The target is the phage tail tube protein GTA-gp10, from Hyphomicrobiales: MIQHTAFFGDGEKVFAFPTRDLIEELERKTGHGVGALFRRFRASDYSLSDVLQVIRLGLVGGGAAPGDADQLVLIYGVGRPLAEIFAVADGVITALFFGSAPEDPQDGTGQTA

The starting design is a 94-residue minibinder: SRHRERLVSAFHPLQRAFNRYERLATDPGSSDEQRRRAHRAFEEAAERLREAADEVAAAIAGLPDTEEILDLKEAIEMLRLTIGWLFRQVAALQ

The predicted pose of the binder on its target:
């Protein structure tokens, strides 16, 4: 499963879109096809609502219960610099299209993956 | 597809190089030399992805627009947009 991990709210979270249903719900909630949504992220032409939908649905796809994802977004989707929230969503949508490179647990040695 | 694998294989090193630069650029403990080295590594990874995108675009030029070919063309365009976006993020971080 293609996953993205990032700090959001109170800790490291897992984000994924493993099913067509989740991708289609993202499209419904944002009003954009995922390709168009990606292009908007590249142009910085997205709303906070779109950003938060990417995070919420990505959390659900990463294994969070829908109610827990709602609470995380409700509590942590505001009150922090918007650039931090936008960066999380950008990582999620980028992983949807191109995957994420795994982080190497041996990073302290400087060895490449 | 093999073309898609080539694009992704060039993209992930760019993503890692950007993430490293971002960490160093925001870490008060990092040195100027560390930041400059990471910035150069980011630029080199971006050039490798640009080259991969150009080569795949050339390889599929003139082929019929099957679903696979259209998907590759879209991936190339999205990756080119992403390179531009990443350079803007780097410029904002100095």
């Amino acid at each position: 499963m293609i996953q993205h991990t990032a700090f959001f709210g109170d800790g490291e979270k897992v984000f994924a879109f493993p099913t067509r249903d989740l991708i289609e719900e993202l499209e419904r909630k944002t009003g954009h096809g995922v390709g168009a949504l990606f292009r908007r992220f590249r142009a910085s032409d997205y709303s906070l609502s779109d950003v938060l939908q990417v995070i919420r649905l990505g959390l659900v796809g990463g294994g969070a219960a829908p109610g827990d994802a709602d609470q995380l977004v409700l509590i942590y989707g505001v009150g922090r610099p918007l650039a931090e929230i936008f960066a999380v969503a950008d990582g999620v949508i980028t992983a949807l299209f191109f995957g994420s490179a795994p982080e190497d647990p041996q990073d302290g040695t400087g060895q490449t993956a | 597809s093999r073309h898609r694998e080539r694009l992704v294989s060039a993209f992930h090193p760019l993503q890692r190089a950007f993430n490293r630069y971002e960490r160093l650029a925001t870490d008060p403990g990092s040195s100027d030399e560390q930041r400059r080295r990471a910035h150069r590594a980011f630029e080199e990874a971006a050039e490798r992805l640009r080259e991969a995108a150009d080569e795949v675009a050339a390889a599929i030029a003139g082929l019929p627009d099957t679903e696979e070919i259209l998907d590759l063309k879209e991936a190339i365009e999205m990756l080119r947009l992403t390179i531009g976006w990443l350079f803007r993020q780097v410029a904002a971080l100095q």

The site on the target combines helical phenylalanines (F38, F97, F98), two arginines (R39, R42) and a loop running on from G99. The binder starts with helix 1 against F98 and that loop, and helix 3 across the phenylalanines and arginines. All structures and outcomes here are computed rather than measured, so real binding may differ. Each trial mutates the parent sequence, meaning the best binder so far.

Q: With E to D at position 77 and W to D at position 85, is the binder expected to keep, gain or lose binding?

A: It is likely to lose binding, so the parent sequence stays. On helix 3, E77 forms a salt bridge with the target's R39, and W85 lies against its R42 and D90. The mutant has no reliable placement on the target. Shortening the acid or removing the aromatic ring could each be responsible.

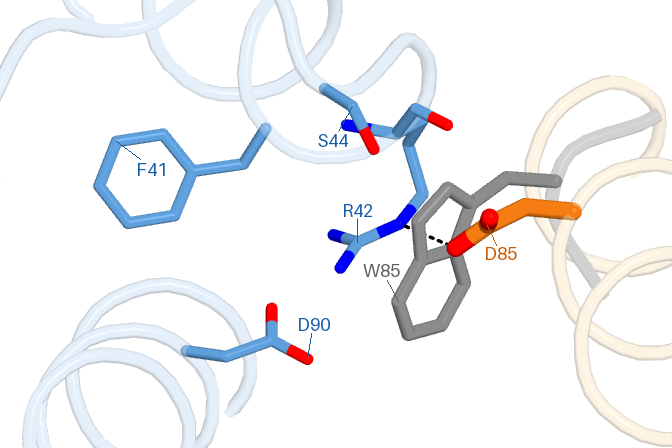
W to D at position 85, with the old side chain in gray, the new one in orange and target residues F41, R42, S44 and D90 in blue. The close-ups each come from a single predicted structure, whose polar contacts are dashed; only those that persist from model to model count as bonds in the text.

Q: Is predicted binding diminished by L to H at position 81?

A: Yes, greatly, and the mutation is dropped. L81 rests against the target's R42, whereas the histidine version cannot be placed with confidence. Leucine may suit the hydrocarbon stretch of that arginine better than a polar ring does.

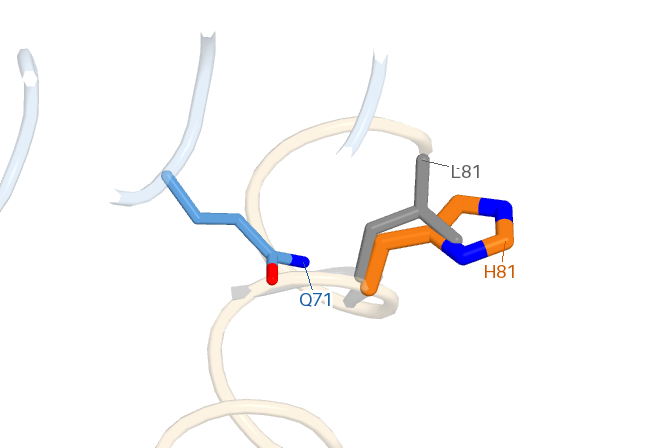
L to H at position 81, with the old binder laid onto the new pose and target residue Q71 drawn.

Q: Consider Q to H at position 15. Does it raise, lower or preserve modelled binding?

A: It lowers it sharply, so glutamine stays. From helix 1, Q15 only grazes the target's T94, G99, S100 and A101, yet with histidine the binder's position becomes uncertain. Such light contacts do not readily explain the loss, though a rigid ring may fit poorly beside the loop.

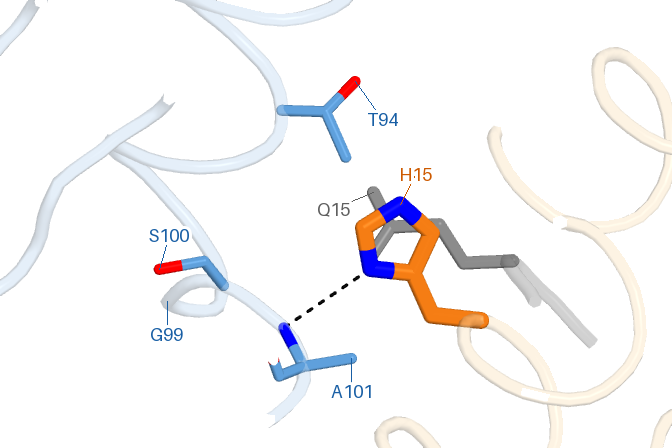
Q to H at position 15, with target residues T94, G99, S100 and A101.

Q: Can I order E to R at position 47 without expecting to lose binding?

A: Yes, predicted binding holds steady, though the mutation is not adopted. Neither side chain at this helix 2 position keeps contact with the target, which probably makes the charge reversal tolerable. Elsewhere, the binder's H12 loses a hydrogen bond to the target's G99 backbone at no evident cost.

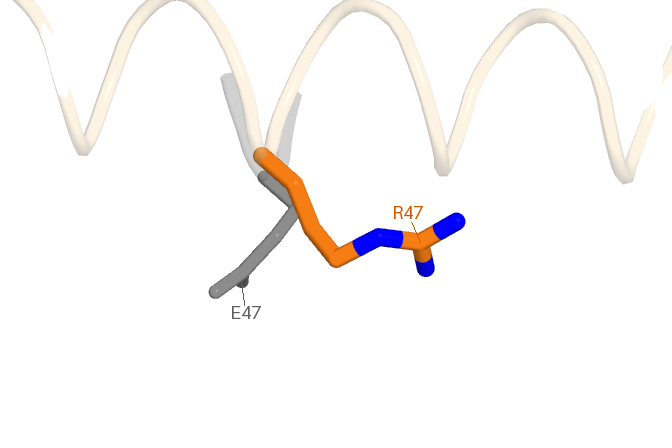
E to R at position 47, with no target residue close enough to draw.

Q: Is it correct to say that R to F at position 4 outperforms the parent sequence in predicted binding?

A: Yes, and this variant becomes the parent sequence. R4, on helix 1, donates a hydrogen bond to the backbone of the target's F97. Phenylalanine gives that up and settles against the target's F98, suggesting that nonpolar contact is worth more here than the polar bond.

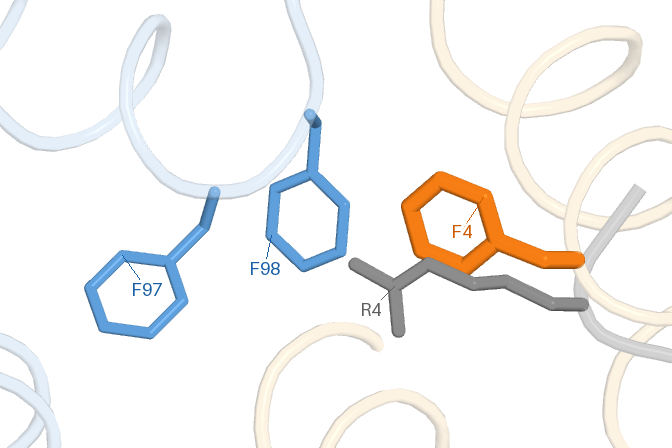
R to F at position 4, with target residues F97 and F98.

Q: Is W to F at position 85 expected to keep, gain or lose binding?

A: It is likely to gain binding, and the mutation is carried forward. In the current parent sequence, W85 touches the target's R42 and F86, and the smaller phenylalanine touches the same pair. Either ring offers a flat face to these neighbours, so the contacts leave the gain unexplained.

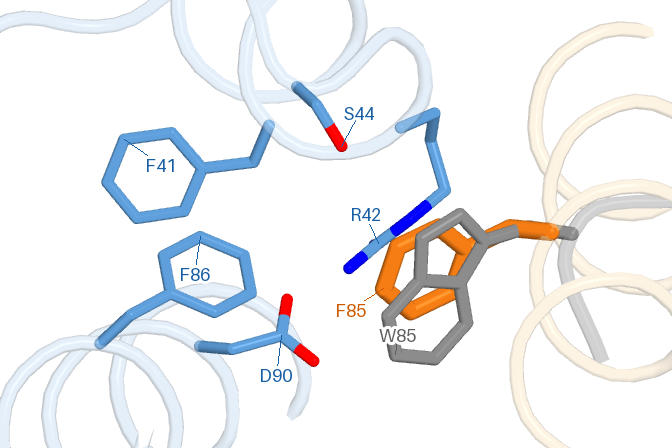
W to F at position 85, with target residues F41, R42, S44, F86 and D90.

Q: Does R to Y at position 88 diminish computed binding?

A: Yes, severely, so arginine stays. R88, late in helix 3, forms a hydrogen bond with the backbone of the target's R42, while tyrosine finds no lasting partner. Its stiff ring probably cannot put a donor where the long, flexible arginine can.

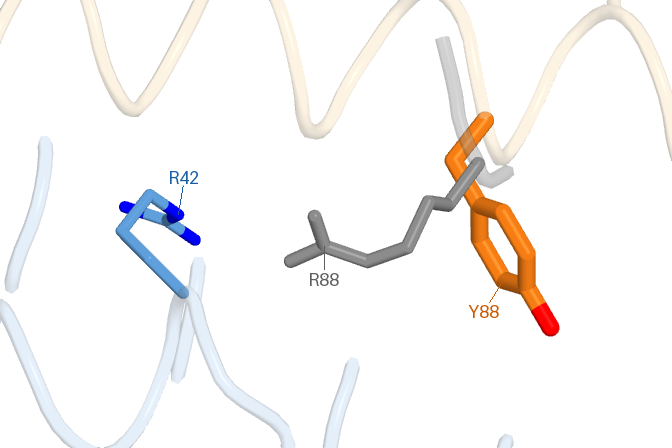
R to Y at position 88, with target residue R42.

Q: Consider R to Q at position 50 with A to S at position 75. Does the pair raise, lower or preserve predicted binding?

A: It preserves it, and the parent sequence is unchanged. Position 50, on helix 2, engages the target in neither form, and serine at 75 brushes the target's F98 as lightly as alanine does. The binder's L81 also loses contact with the target's R39, apparently with little consequence.

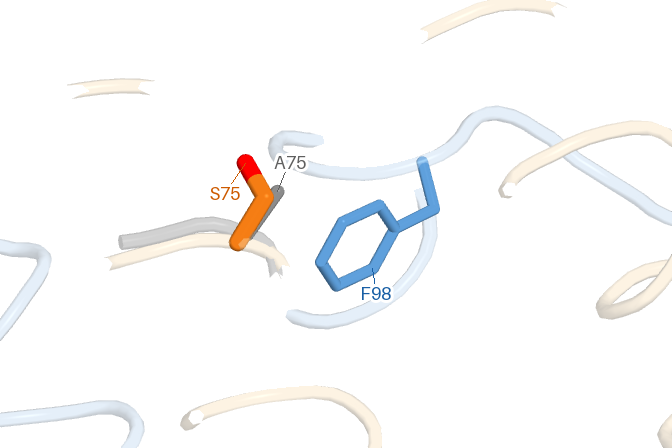
A to S at position 75, with target residue F98.

Q: Can I order N to K at position 19 with M to L at position 78 without expecting weaker binding?

A: Yes, binding is predicted to improve, and both mutations join the parent sequence. Neither residue at 19 holds a contact with the target. On helix 3, M78 meets the target's G35, F38, F97 and F98, while leucine keeps F38 and F97 and adds R39. A less flexible hydrophobic side chain may seat better there, but the trial does not separate the two mutations.

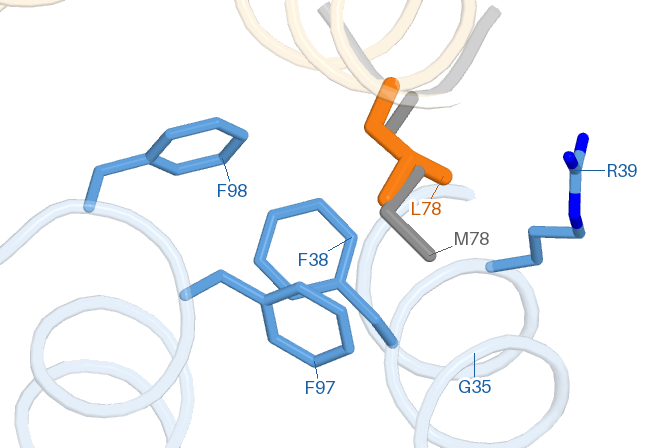
M to L at position 78, with target residues G35, F38, R39, F97 and F98.

Q: Is it fair to say that L to E at position 79 outperforms the parent sequence in modelled binding?

A: No, it underperforms and is set aside. Both side chains lie against the target's F98, so the contact survives while its chemistry changes. Holding a carboxylate against a nonpolar ring probably costs it favorable interactions with water, a price leucine does not pay.

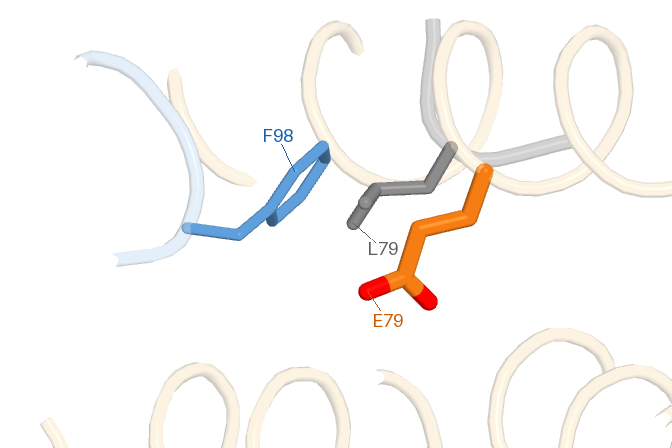
L to E at position 79, with target residue F98.

Q: With D to P at position 32 and F to H at position 87, should we expect binding to be kept, gained or lost?

A: It is likely to be kept, and neither mutation is taken up. Neither position has a persistent target contact before or after. Proline often disrupts helices, but position 32 is near the start of helix 2, where it is usually easier to accommodate.

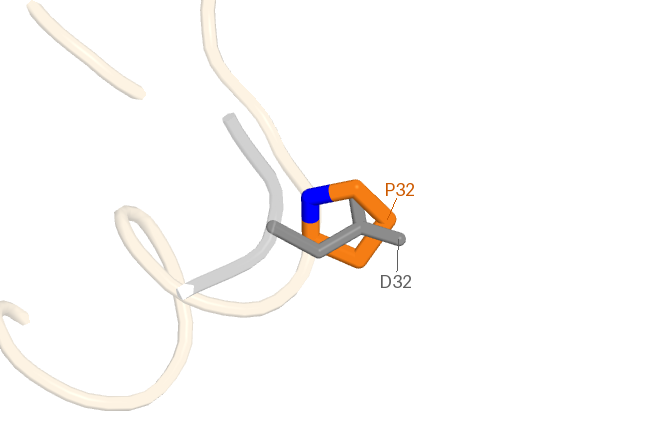
D to P at position 32, with no target residue near enough to show.

Q: Is predicted binding diminished by F to W at position 85?

A: No, it is about the same, and phenylalanine stays. Both rings again contact the target's R42 and F86. This reverses an earlier improvement without a matching loss, perhaps because positions 19 and 78 have since changed. Any advantage of the smaller ring is therefore not a general one.

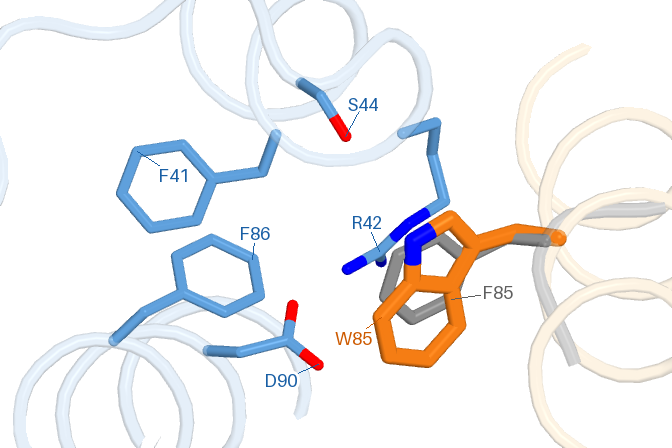
F to W at position 85, with target residues F41, R42, S44, F86 and D90.

Q: Consider Q to Y at position 15 with R to M at position 88. Is computed binding raised, lowered or preserved?

A: It is lowered a great deal, and both are discarded. In this parent sequence, Q15 rests on the target's A101 and hydrogen bonds to its backbone, while tyrosine merely skims the target's G91 and T94. Methionine at 88 has no side chain donor and loses the bond to the target's R42 backbone. Either loss could matter, since both positions have also been sensitive when mutated alone.

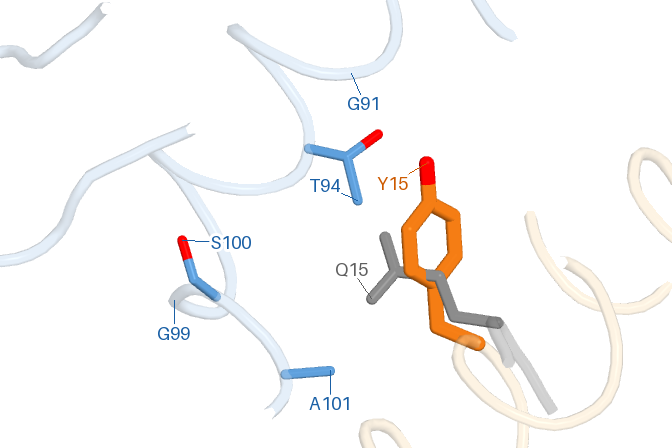
Q to Y at position 15, with target residues G91, T94, G99, S100 and A101.

Q: Can I order L to I at position 78 and expect binding to hold?

A: No, predicted binding drops, so leucine stays. Isoleucine keeps the contacts with the target's F38, R39 and F97 and even adds F98, so lost partners do not explain the result. Its branch next to the backbone may suit the helix or the local packing less well.

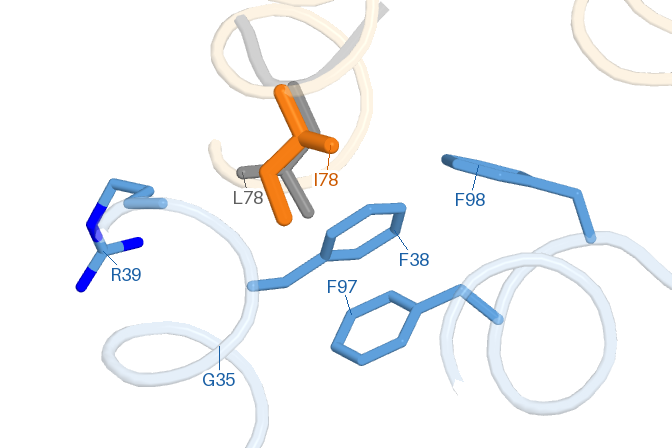
L to I at position 78, with target residues G35, F38, R39, F97 and F98.

Q: Is it correct that R to V at position 23 is predicted to bind better than the parent sequence?

A: No, the two are on par, and arginine is retained. Neither residue at this helix 1 position touches the target consistently, which may be why removing the charge matters so little.

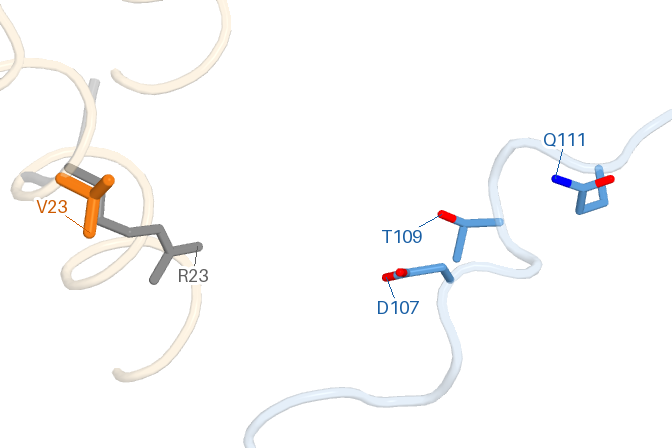
R to V at position 23, with target residues D107, T109 and Q111.

Q: Is K to R at position 19 expected to keep, gain or lose binding?

A: It is likely to keep it, and lysine remains. Lysine has no stable partner, whereas arginine forms a salt bridge with the target's E103. An ion pair at the edge of an interface competes with water, which could explain why it brings no clear benefit.

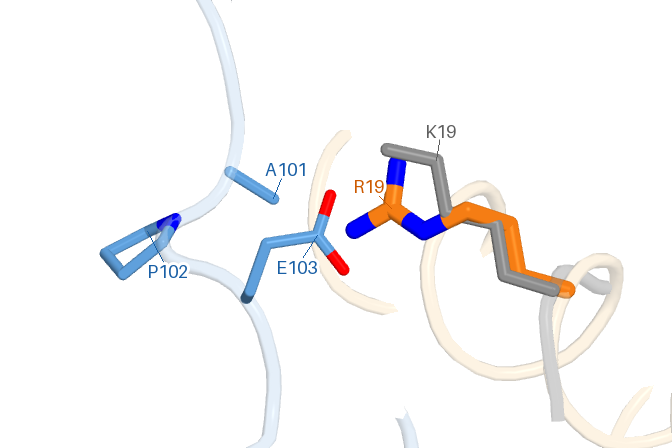
K to R at position 19, with target residues A101, P102 and E103.

The best design carries R to F at position 4, N to K at position 19, M to L at position 78 and W to F at position 85. Its interface is confidently modelled, and it is predicted to bind far better than the starting design.

Its sequence is: SRHFERLVSAFHPLQRAFKRYERLATDPGSSDEQRRRAHRAFEEAAERLREAADEVAAAIAGLPDTEEILDLKEAIELLRLTIGFLFRQVAALQ

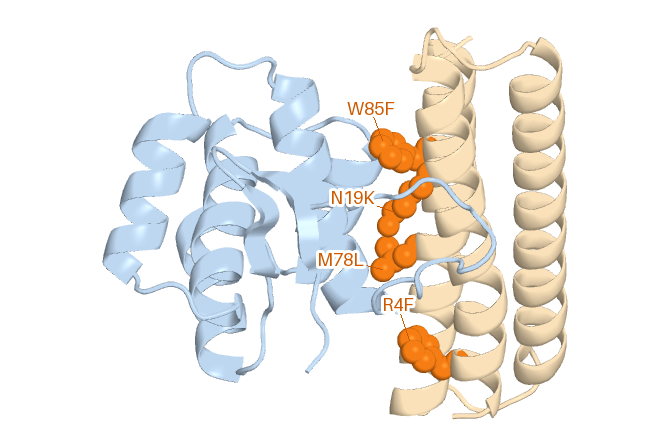
The whole final complex, with the target in pale blue, the binder in pale orange and the side chains that differ from the start as orange spheres.

Against this target, the predictions favor hydrophobic cover for the phenylalanine patch. The binder's F4, F11 and L79 meet the target's F98, and L78 meets its F38 and F97. Binder position 85 appears to suit an aromatic ring, either phenylalanine or tryptophan, which joins L81 and T82 around the target's R42.

Around that core, the predictions favor polar side chains that reach the target's backbone: glutamine at 15 for A101 and arginine at 88 for R42. The binder's H12 also bonds to the backbone at the target's F98 and G99, and its E74 and E77 pair with the target's R39, though no trial isolates these residues.

The changes to avoid, by these predictions, are histidine at 15 or 81, tyrosine at 88, isoleucine at 78 and glutamate at 79, along with paired aspartates at 77 and 85 or tyrosine at 15 combined with methionine at 88. Mutations confined to positions outside the interface make little predicted difference.